The target is a tetratricopeptide repeat protein from Haemophilus, possibly a single domain of it: SFQSTAWADTLEQQFQQGLTAYEQSDYQTAFKLWLPVAEQGYAEAKFNLSVMYAKGQGVKQDDVEAVKWYRKAAEQGVANAQVILGFSYLLGKGVQVNKSLAKEWFGKACD

The starting binder is a nanobody, numbered sequentially along its chain: EVQLVESGGGVVQPGGSLRLSCVASRIKLSDRIIAWYRQTPGNQRDWLATILGLGVTFYADSVKGRFTVSRDNAKNTVYLQMNSLRPEDTALYYCRDLLHGYWGQGTLVTVSS

Structure prediction before any mutation:
Amino acid sequence: SFQSTAWADTLEQQFQQGLTAYEQSDYQTAFKLWLPVAEQGYAEAKFNLSVMYAKGQGVKQDDVEAVKWYRKAAEQGVANAQVILGFSYLLGKGVQVNKSLAKEWFGKACD
Amino acid sequence: EVQLVESGGGVVQPGGSLRLSCVASRIKLSDRIIAWYRQTPGNQRDWLATILGLGVTFYADSVKGRFTVSRDNAKNTVYLQMNSLRPEDTALYYCRDLLHGYWGQGTLVTVSS
Repeated sequence: SFQSTAWADTLEQQFQQGLTAYEQSDYQTAFKLWLPVAEQGYAEAKFNLSVMYAKGQGVKQDDVEAVKWYRKAAEQGVANAQVILGFSYLLGKGVQVNKSLAKEWFGKACD
Repeated sequence: EVQLVESGGGVVQPGGSLRLSCVASRIKLSDRIIAWYRQTPGNQRDWLATILGLGVTFYADSVKGRFTVSRDNAKNTVYLQMNSLRPEDTALYYCRDLLHGYWGQGTLVTVSS
């Protein structure tokens, strides 16, 4: 519908503003812009937030919170997130080790 | 056609350092998940390290703290910095575009005592 299209365009514009800030290393601005975009379902913003938590960019480093956002992006088919989630389970980073789940997520990234 | 080319291998004494490079034609490595592997004769290729989008990295326990994977987007190059090398690190080293399955031809690292 027209309303769905206008909503999607707004999310894309906000996502791109966050990317511009991120590329300038303005991590606080990138985080502030991407959080609401991710909360509204934008998959790439969820992935980018997860990286920011994993690396402590604009927010305190937190592997558990990073995995939470990686999982949300991975469930939407983001391949980078699926691979990262696989490694998180393989190595116990932000989650307890689970080699069966690691194998499952690596497999989904290759599908 | 996509090709990955490793370089920087050579002969080094135990405790030494080497930096391996992985360059690609026709793709931006910044957009790819790149992994380093190594292989000794008669064995499977062992995963060592992976670098993903926005610089997320993972390491195998055997190399954590000694090896560092990094990326230079301006040079379209992924690096593997190898410090505190041991004779057990002697192997053929490969970079791989993980999701697309492309492998390089490998670069030989020999750590001789």

All structures and binding effects here are computed rather than measured, so they may be mistaken.

What does L52->V + T57->I, in the binder's CDR2, do to the starting design? Predicted binding is improved, and this candidate becomes the template. L52 lay against target V83 and I84, whereas the shorter V52 meets N80 and I84. I57 grazes the target's K93, where threonine made no lasting contact, and binder G53 loses its backbone hydrogen bond to N80. A better nonpolar fit may outweigh that loss, but neither substitution can be credited alone.

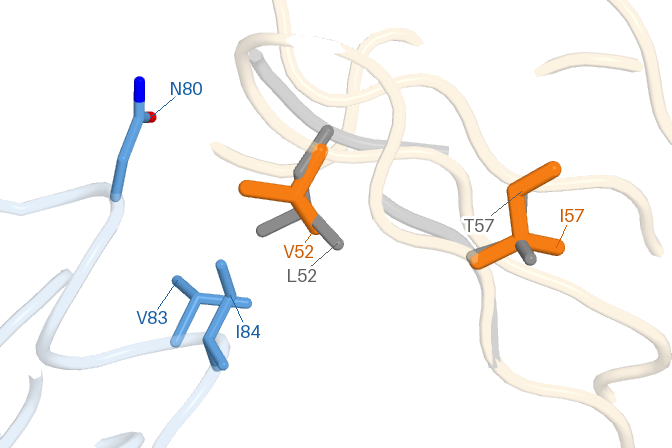
L52->V + T57->I near target N80, V83 and I84, with old side chains gray, new ones orange and target residues blue. Each close-up shows one of several predicted models, with close polar atoms joined by dashes; a bond that most other predictions lack is treated as absent in the text.

How does I57->W + F58->I, also in CDR2, compare with the new template? The modelled interface deteriorates sharply. W57 hydrogen-bonds to target Y70 and covers I84, F87, L91 and K93, taking over the hydrophobic patch that binder F58 occupied, while I58 reaches only K93. The pose shifts, costing binder T50 its contact with F87 and binder L54 its backbone bond to target K55. The tryptophan's gains seem not to repay this rearrangement.

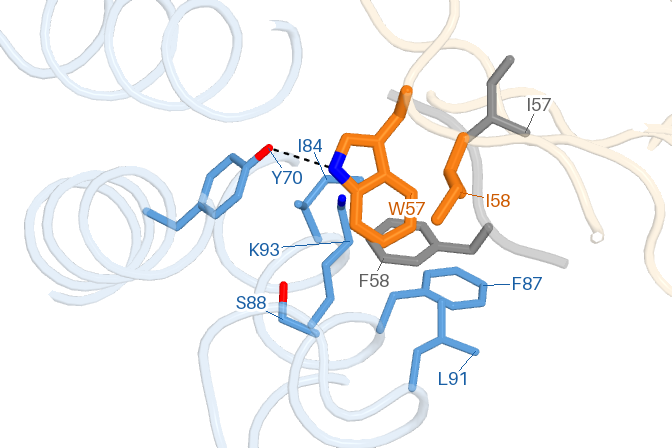
I57->W + F58->I with target Y70, I84, F87, L91 and K93.

What if the CDR2 substitutions are T50->F + F58->M? The pair is predicted to be very harmful. F50 adds target I84 to the F87 contact that threonine made, while M58 keeps F87 and L91 but gives up I84. The same patch is covered, so the contacts alone do not explain the drop. Flexible methionine may be a poor replacement for a flat ring, or F50 may crowd the site.

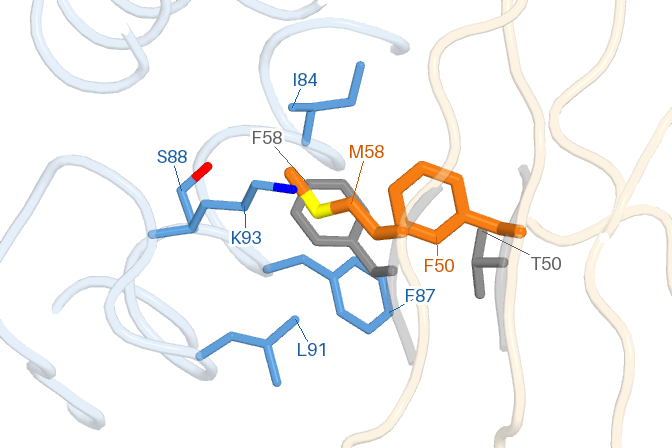
T50->F + F58->M with target I84, F87 and L91.

Does I33->V + Y59->H, spanning CDR1 and CDR2, make a difference? Predicted binding is essentially unchanged, and the template stays. The smaller V33 still rests on target V83 but no longer on N80. H59, like the tyrosine before it, only brushes target L91. This suggests that position 33 can spare a methyl group and that position 59 is peripheral.

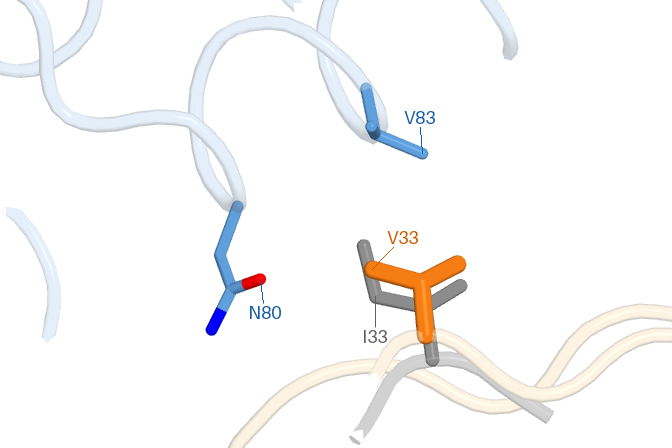
I33->V beside target N80 and V83.

What follows from I33->L + L54->E, in the same two loops? Predicted binding is greatly reduced. The candidate has no reliable placement on the target, so its contacts cannot be read. In the template, I33 touches target N80 and V83, and L54 nestles against Y22, N48 and V51. A carboxylate is costly to bury in that uncharged site, making E54 a plausible cause, though the altered branching at 33 could contribute.

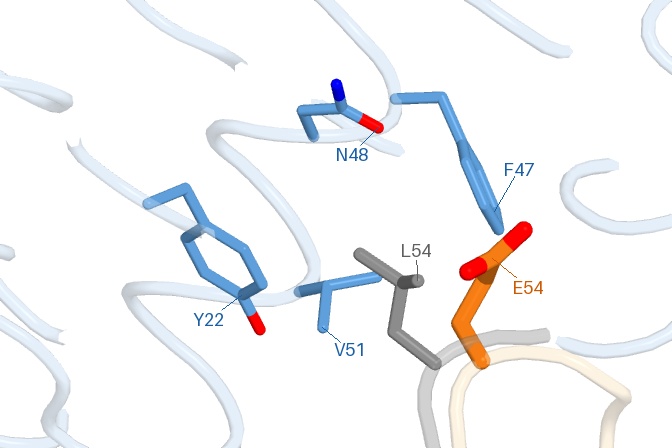
L54->E with target Y22, F47, N48 and V51.

How does V52->I + G55->Q fare in CDR2? It is predicted to be strongly harmful. I52 meets target N80 and I84 just as valine did. Binder G55 scarcely reached the target's K55, and Q55 now hydrogen-bonds to it through the backbone. With contacts kept and a bond added, the interface offers no clear explanation.

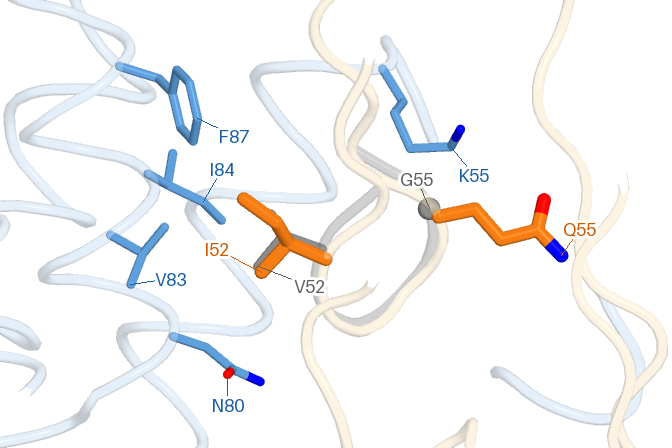
V52->I + G55->Q with target K55, N80 and I84.

What happens to CDR2 with L54->P + F58->K? The modelled interface deteriorates severely, leaving no dependable pose. Proline lacks both a backbone NH and the reach that lets L54 touch target Y22, N48 and V51. Lysine brings a charge to where F58 covered the target's nonpolar I84, F87 and L91. Either change could be responsible.

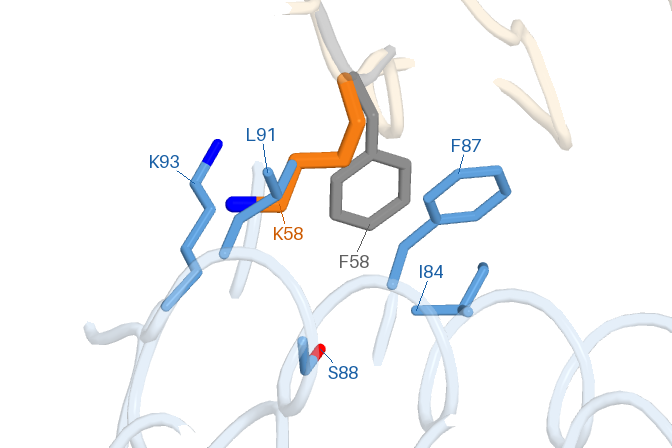
F58->K, laid onto the template's pose, with target I84, F87 and L91.

What is the effect of V52->D alone, in the middle of CDR2? Predicted binding is drastically reduced, and the binder finds no convincing position. V52 sits against target N80 and I84. Aspartate is similar in size, so the likely problem is its charge, which would have to shed water beside a hydrocarbon side chain.

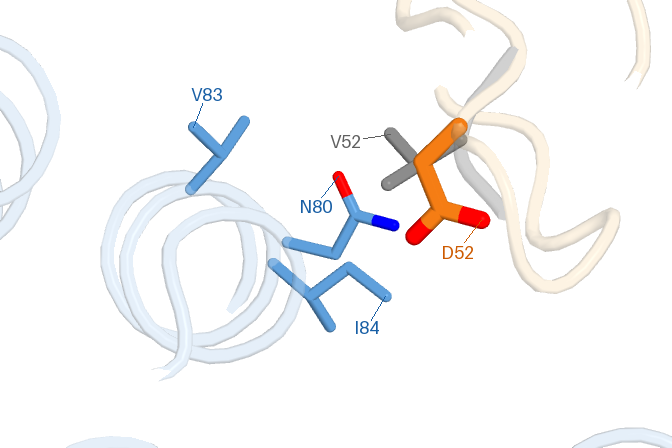
V52->D, laid onto the template's pose, with target N80, V83 and I84.

Where does I33->F + L99->S, in CDR1 and CDR3, lead? This candidate is predicted to be very harmful, again without a trustworthy pose. In the template, I33 and L99 both lean on target V83, with I33 also at N80 and L99 at A109. Enlarging one while making the other small and polar probably spoils that shared fit.

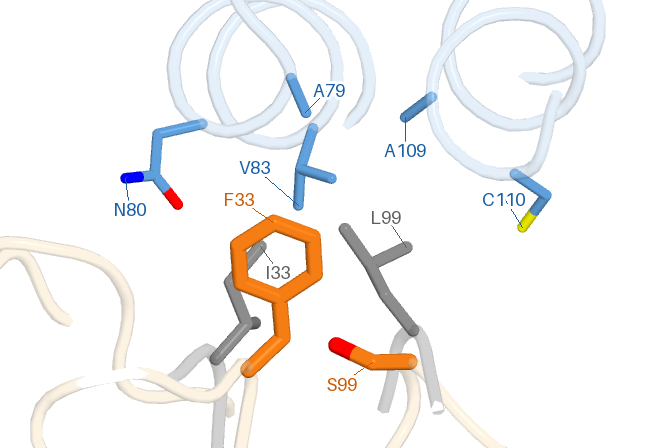
I33->F + L99->S with target N80, V83 and A109.

And L99->W by itself, in CDR3? The modelled interface deteriorates greatly. Tryptophan keeps leucine's partners, target V83 and A109, and adds A79 and C110, while binder I33 loses touch with N80. The indole may be too bulky to settle here without disturbing its neighbors. Touching more of the target does not guarantee a better fit.

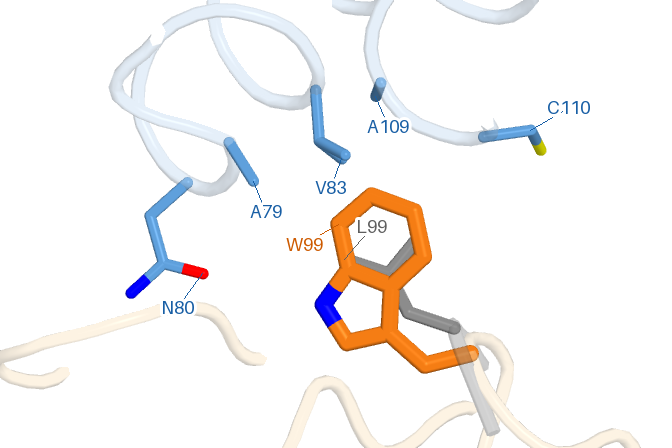
L99->W among target A79, V83, A109 and C110.

What about Y59->W + L99->N, in CDR2 and CDR3? Predicted binding is heavily reduced. W59 remains at the fringe of target L91, as tyrosine was. N99 forms a hydrogen bond to target N80 but abandons leucine's contacts with V83 and A109. That exchange of nonpolar packing for a polar bond is the likelier cause, although the pairing leaves it unproven.

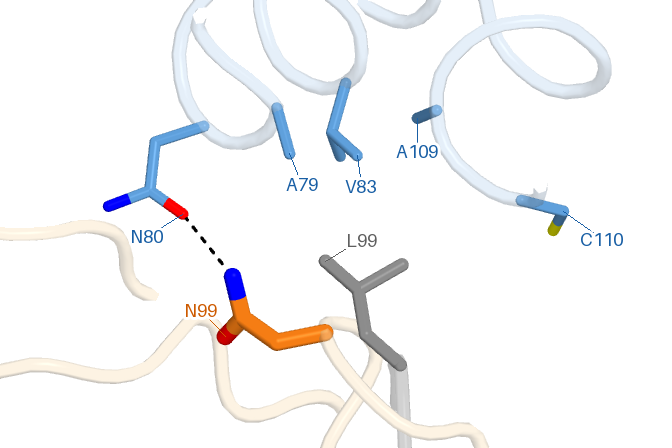
L99->N with target N80, V83 and A109.

How does the binder respond to I33->Y + F58->I, in CDR1 and CDR2? The substitutions are predicted to be highly harmful. Y33 retains target N80 and V83 and adds hydrogen bonds to N80, including its backbone. I58 holds only F87, letting go of target I84 and L91, and the backbone bond to target K55 passes from binder L54 to G55. The new bonds apparently cannot offset thinner hydrophobic cover, or the larger ring at 33 carries its own cost.

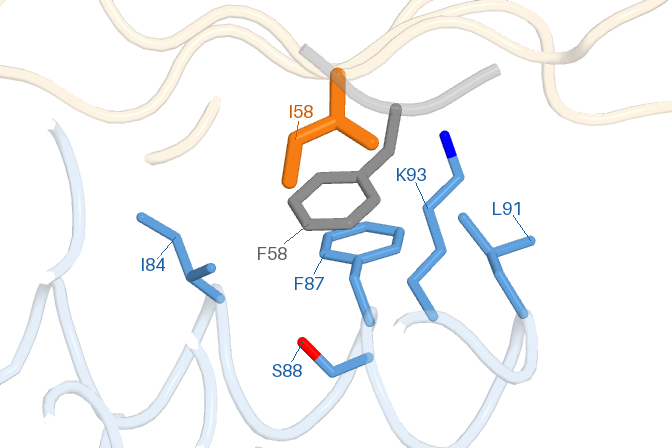
F58->I with target I84, F87 and L91.

What comes of V52->F + L54->F, two aromatic rings in CDR2? Predicted binding is reduced. F52 keeps target I84 and trades N80 for V83 and F87. F54 keeps V51 and the backbone bond to target K55, but moves from Y22 and N48 to F47, N80 and I84. Binder V56 loses I84, which suggests that the rings compete for space that smaller side chains shared well.

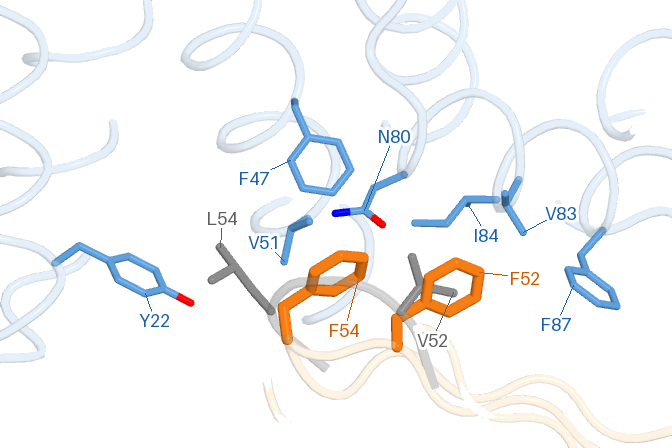
V52->F + L54->F with target F47, V51, N80, V83, I84 and F87.

What does L98->F do in CDR3? It is predicted to be helpful, and this candidate becomes the template. L98 had no persistent contact, but F98 reaches target V83, F87 and F106. Binder W47, in the framework, also gains target L91, and binder F58 gains K93. The gain belongs to this one substitution, probably because the ring fills unused space beside two target phenylalanines.

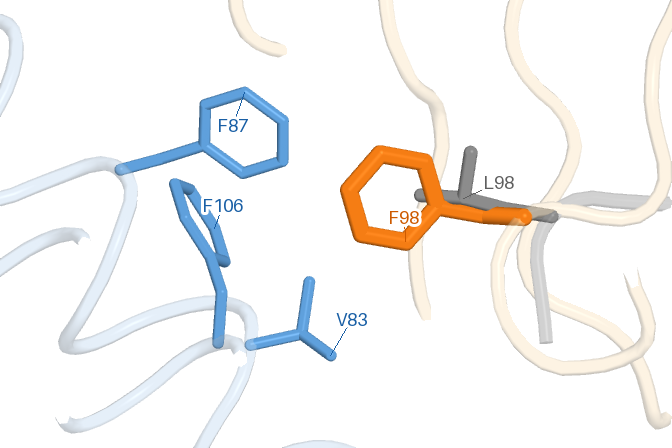
L98->F with target V83, F87 and F106.

How does L54->I + V56->P, in CDR2, measure up to that template? The modelled interface deteriorates. I54 preserves target Y22, V51 and the backbone bond to K55 but loses N48. P56 keeps target I84 and loses valine's contact with V51. Both remain nonpolar, so a looser fit or a constrained loop is the probable cost.

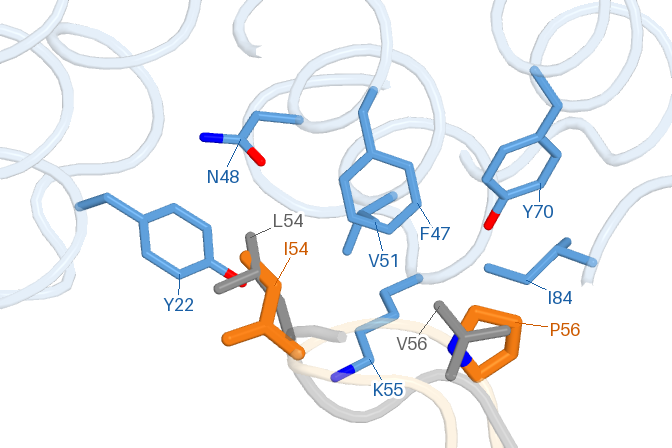
L54->I + V56->P with target Y22, N48, V51, K55 and I84.

What results from G53->P + G55->D, replacing two CDR2 glycines? Predicted binding is improved, making this the template. G53 only skimmed target F47 and N80, whereas P53 rests on N80. Binder D55 turns a faint contact with target K55 into a backbone hydrogen bond. Binder L54 swaps target Y22 for F47, and binder F58 leaves K93. Proline may stiffen the loop and aspartate may complement the lysine's charge, but their shares cannot be separated. The bond alone is unlikely to suffice, since Q55 made one too.

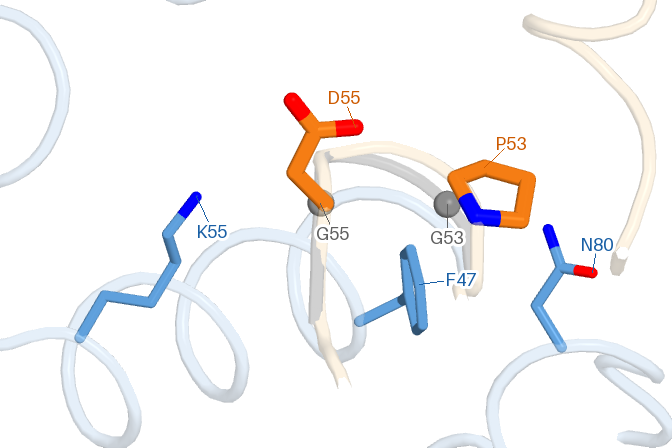
G53->P + G55->D with target F47, K55 and N80.

What is the outcome of F58->Y + F98->P, in CDR2 and CDR3? The pair is predicted to be harmful. Y58 preserves phenylalanine's contacts with target I84, F87 and L91. P98 gives up V83, F87 and F106 and merely grazes target C110, while binder W47 loses L91. Removing the ring at 98 is the likelier cause, given its earlier benefit.

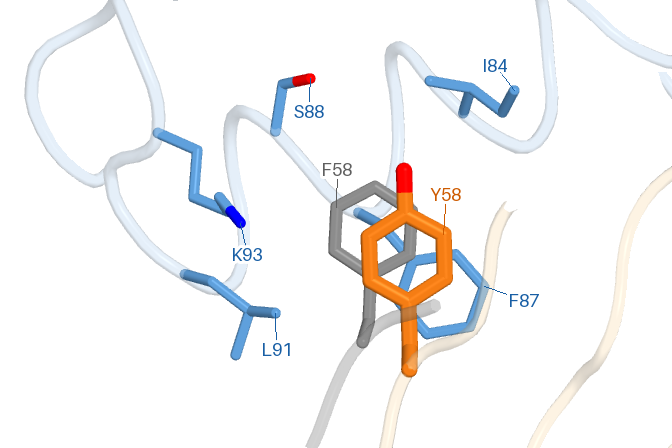
F58->Y with target I84, F87 and L91.

The best design carries L52->V + G53->P + G55->D + T57->I + L98->F. Its modelled interface is confident, and its predicted binding is greatly improved over the start: EVQLVESGGGVVQPGGSLRLSCVASRIKLSDRIIAWYRQTPGNQRDWLATIVPLDVIFYADSVKGRFTVSRDNAKNTVYLQMNSLRPEDTALYYCRDFLHGYWGQGTLVTVSS

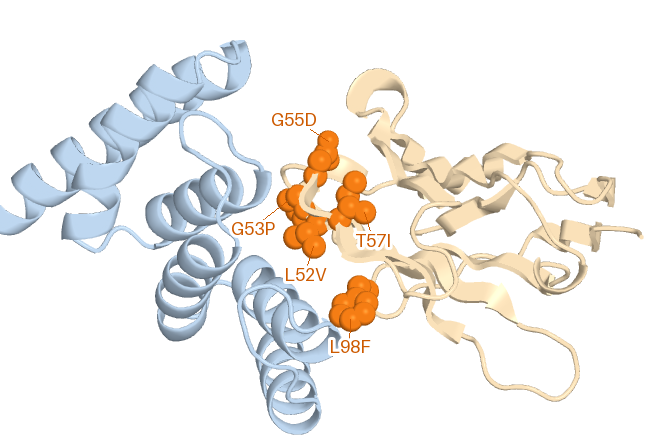
The final complex, with the target pale blue, the binder pale orange and side chains that differ from the start as orange spheres.

The predictions favor close, largely nonpolar cover of the target's helices around V83, I84, F87 and L91. On the binder, aromatic F58 and W47 lie over F87 and L91, T50 touches F87, and F98 extends the cover to F106. Aliphatic side chains suit the other main positions: isoleucine or valine at 33 against target V83, leucine at 99 against V83 and A109, valine at 52 against N80 and I84, leucine at 54 against F47 and V51, and valine at 56 against V51 and I84. Binder P53 and D55 are favored as a pair, beside target N80 and K55 respectively.

The predictions disfavor charge at binder position 52 and tryptophan at 99. Less certainly, because the substitutions came in pairs, they disfavor charge at 54 or 58, polar residues at 99, loss of the ring at 58 or 98, and large rings at 33, 50, 52, 54 or 57. Extra contacts and hydrogen bonds are not worth pursuing at the expense of the existing hydrophobic fit.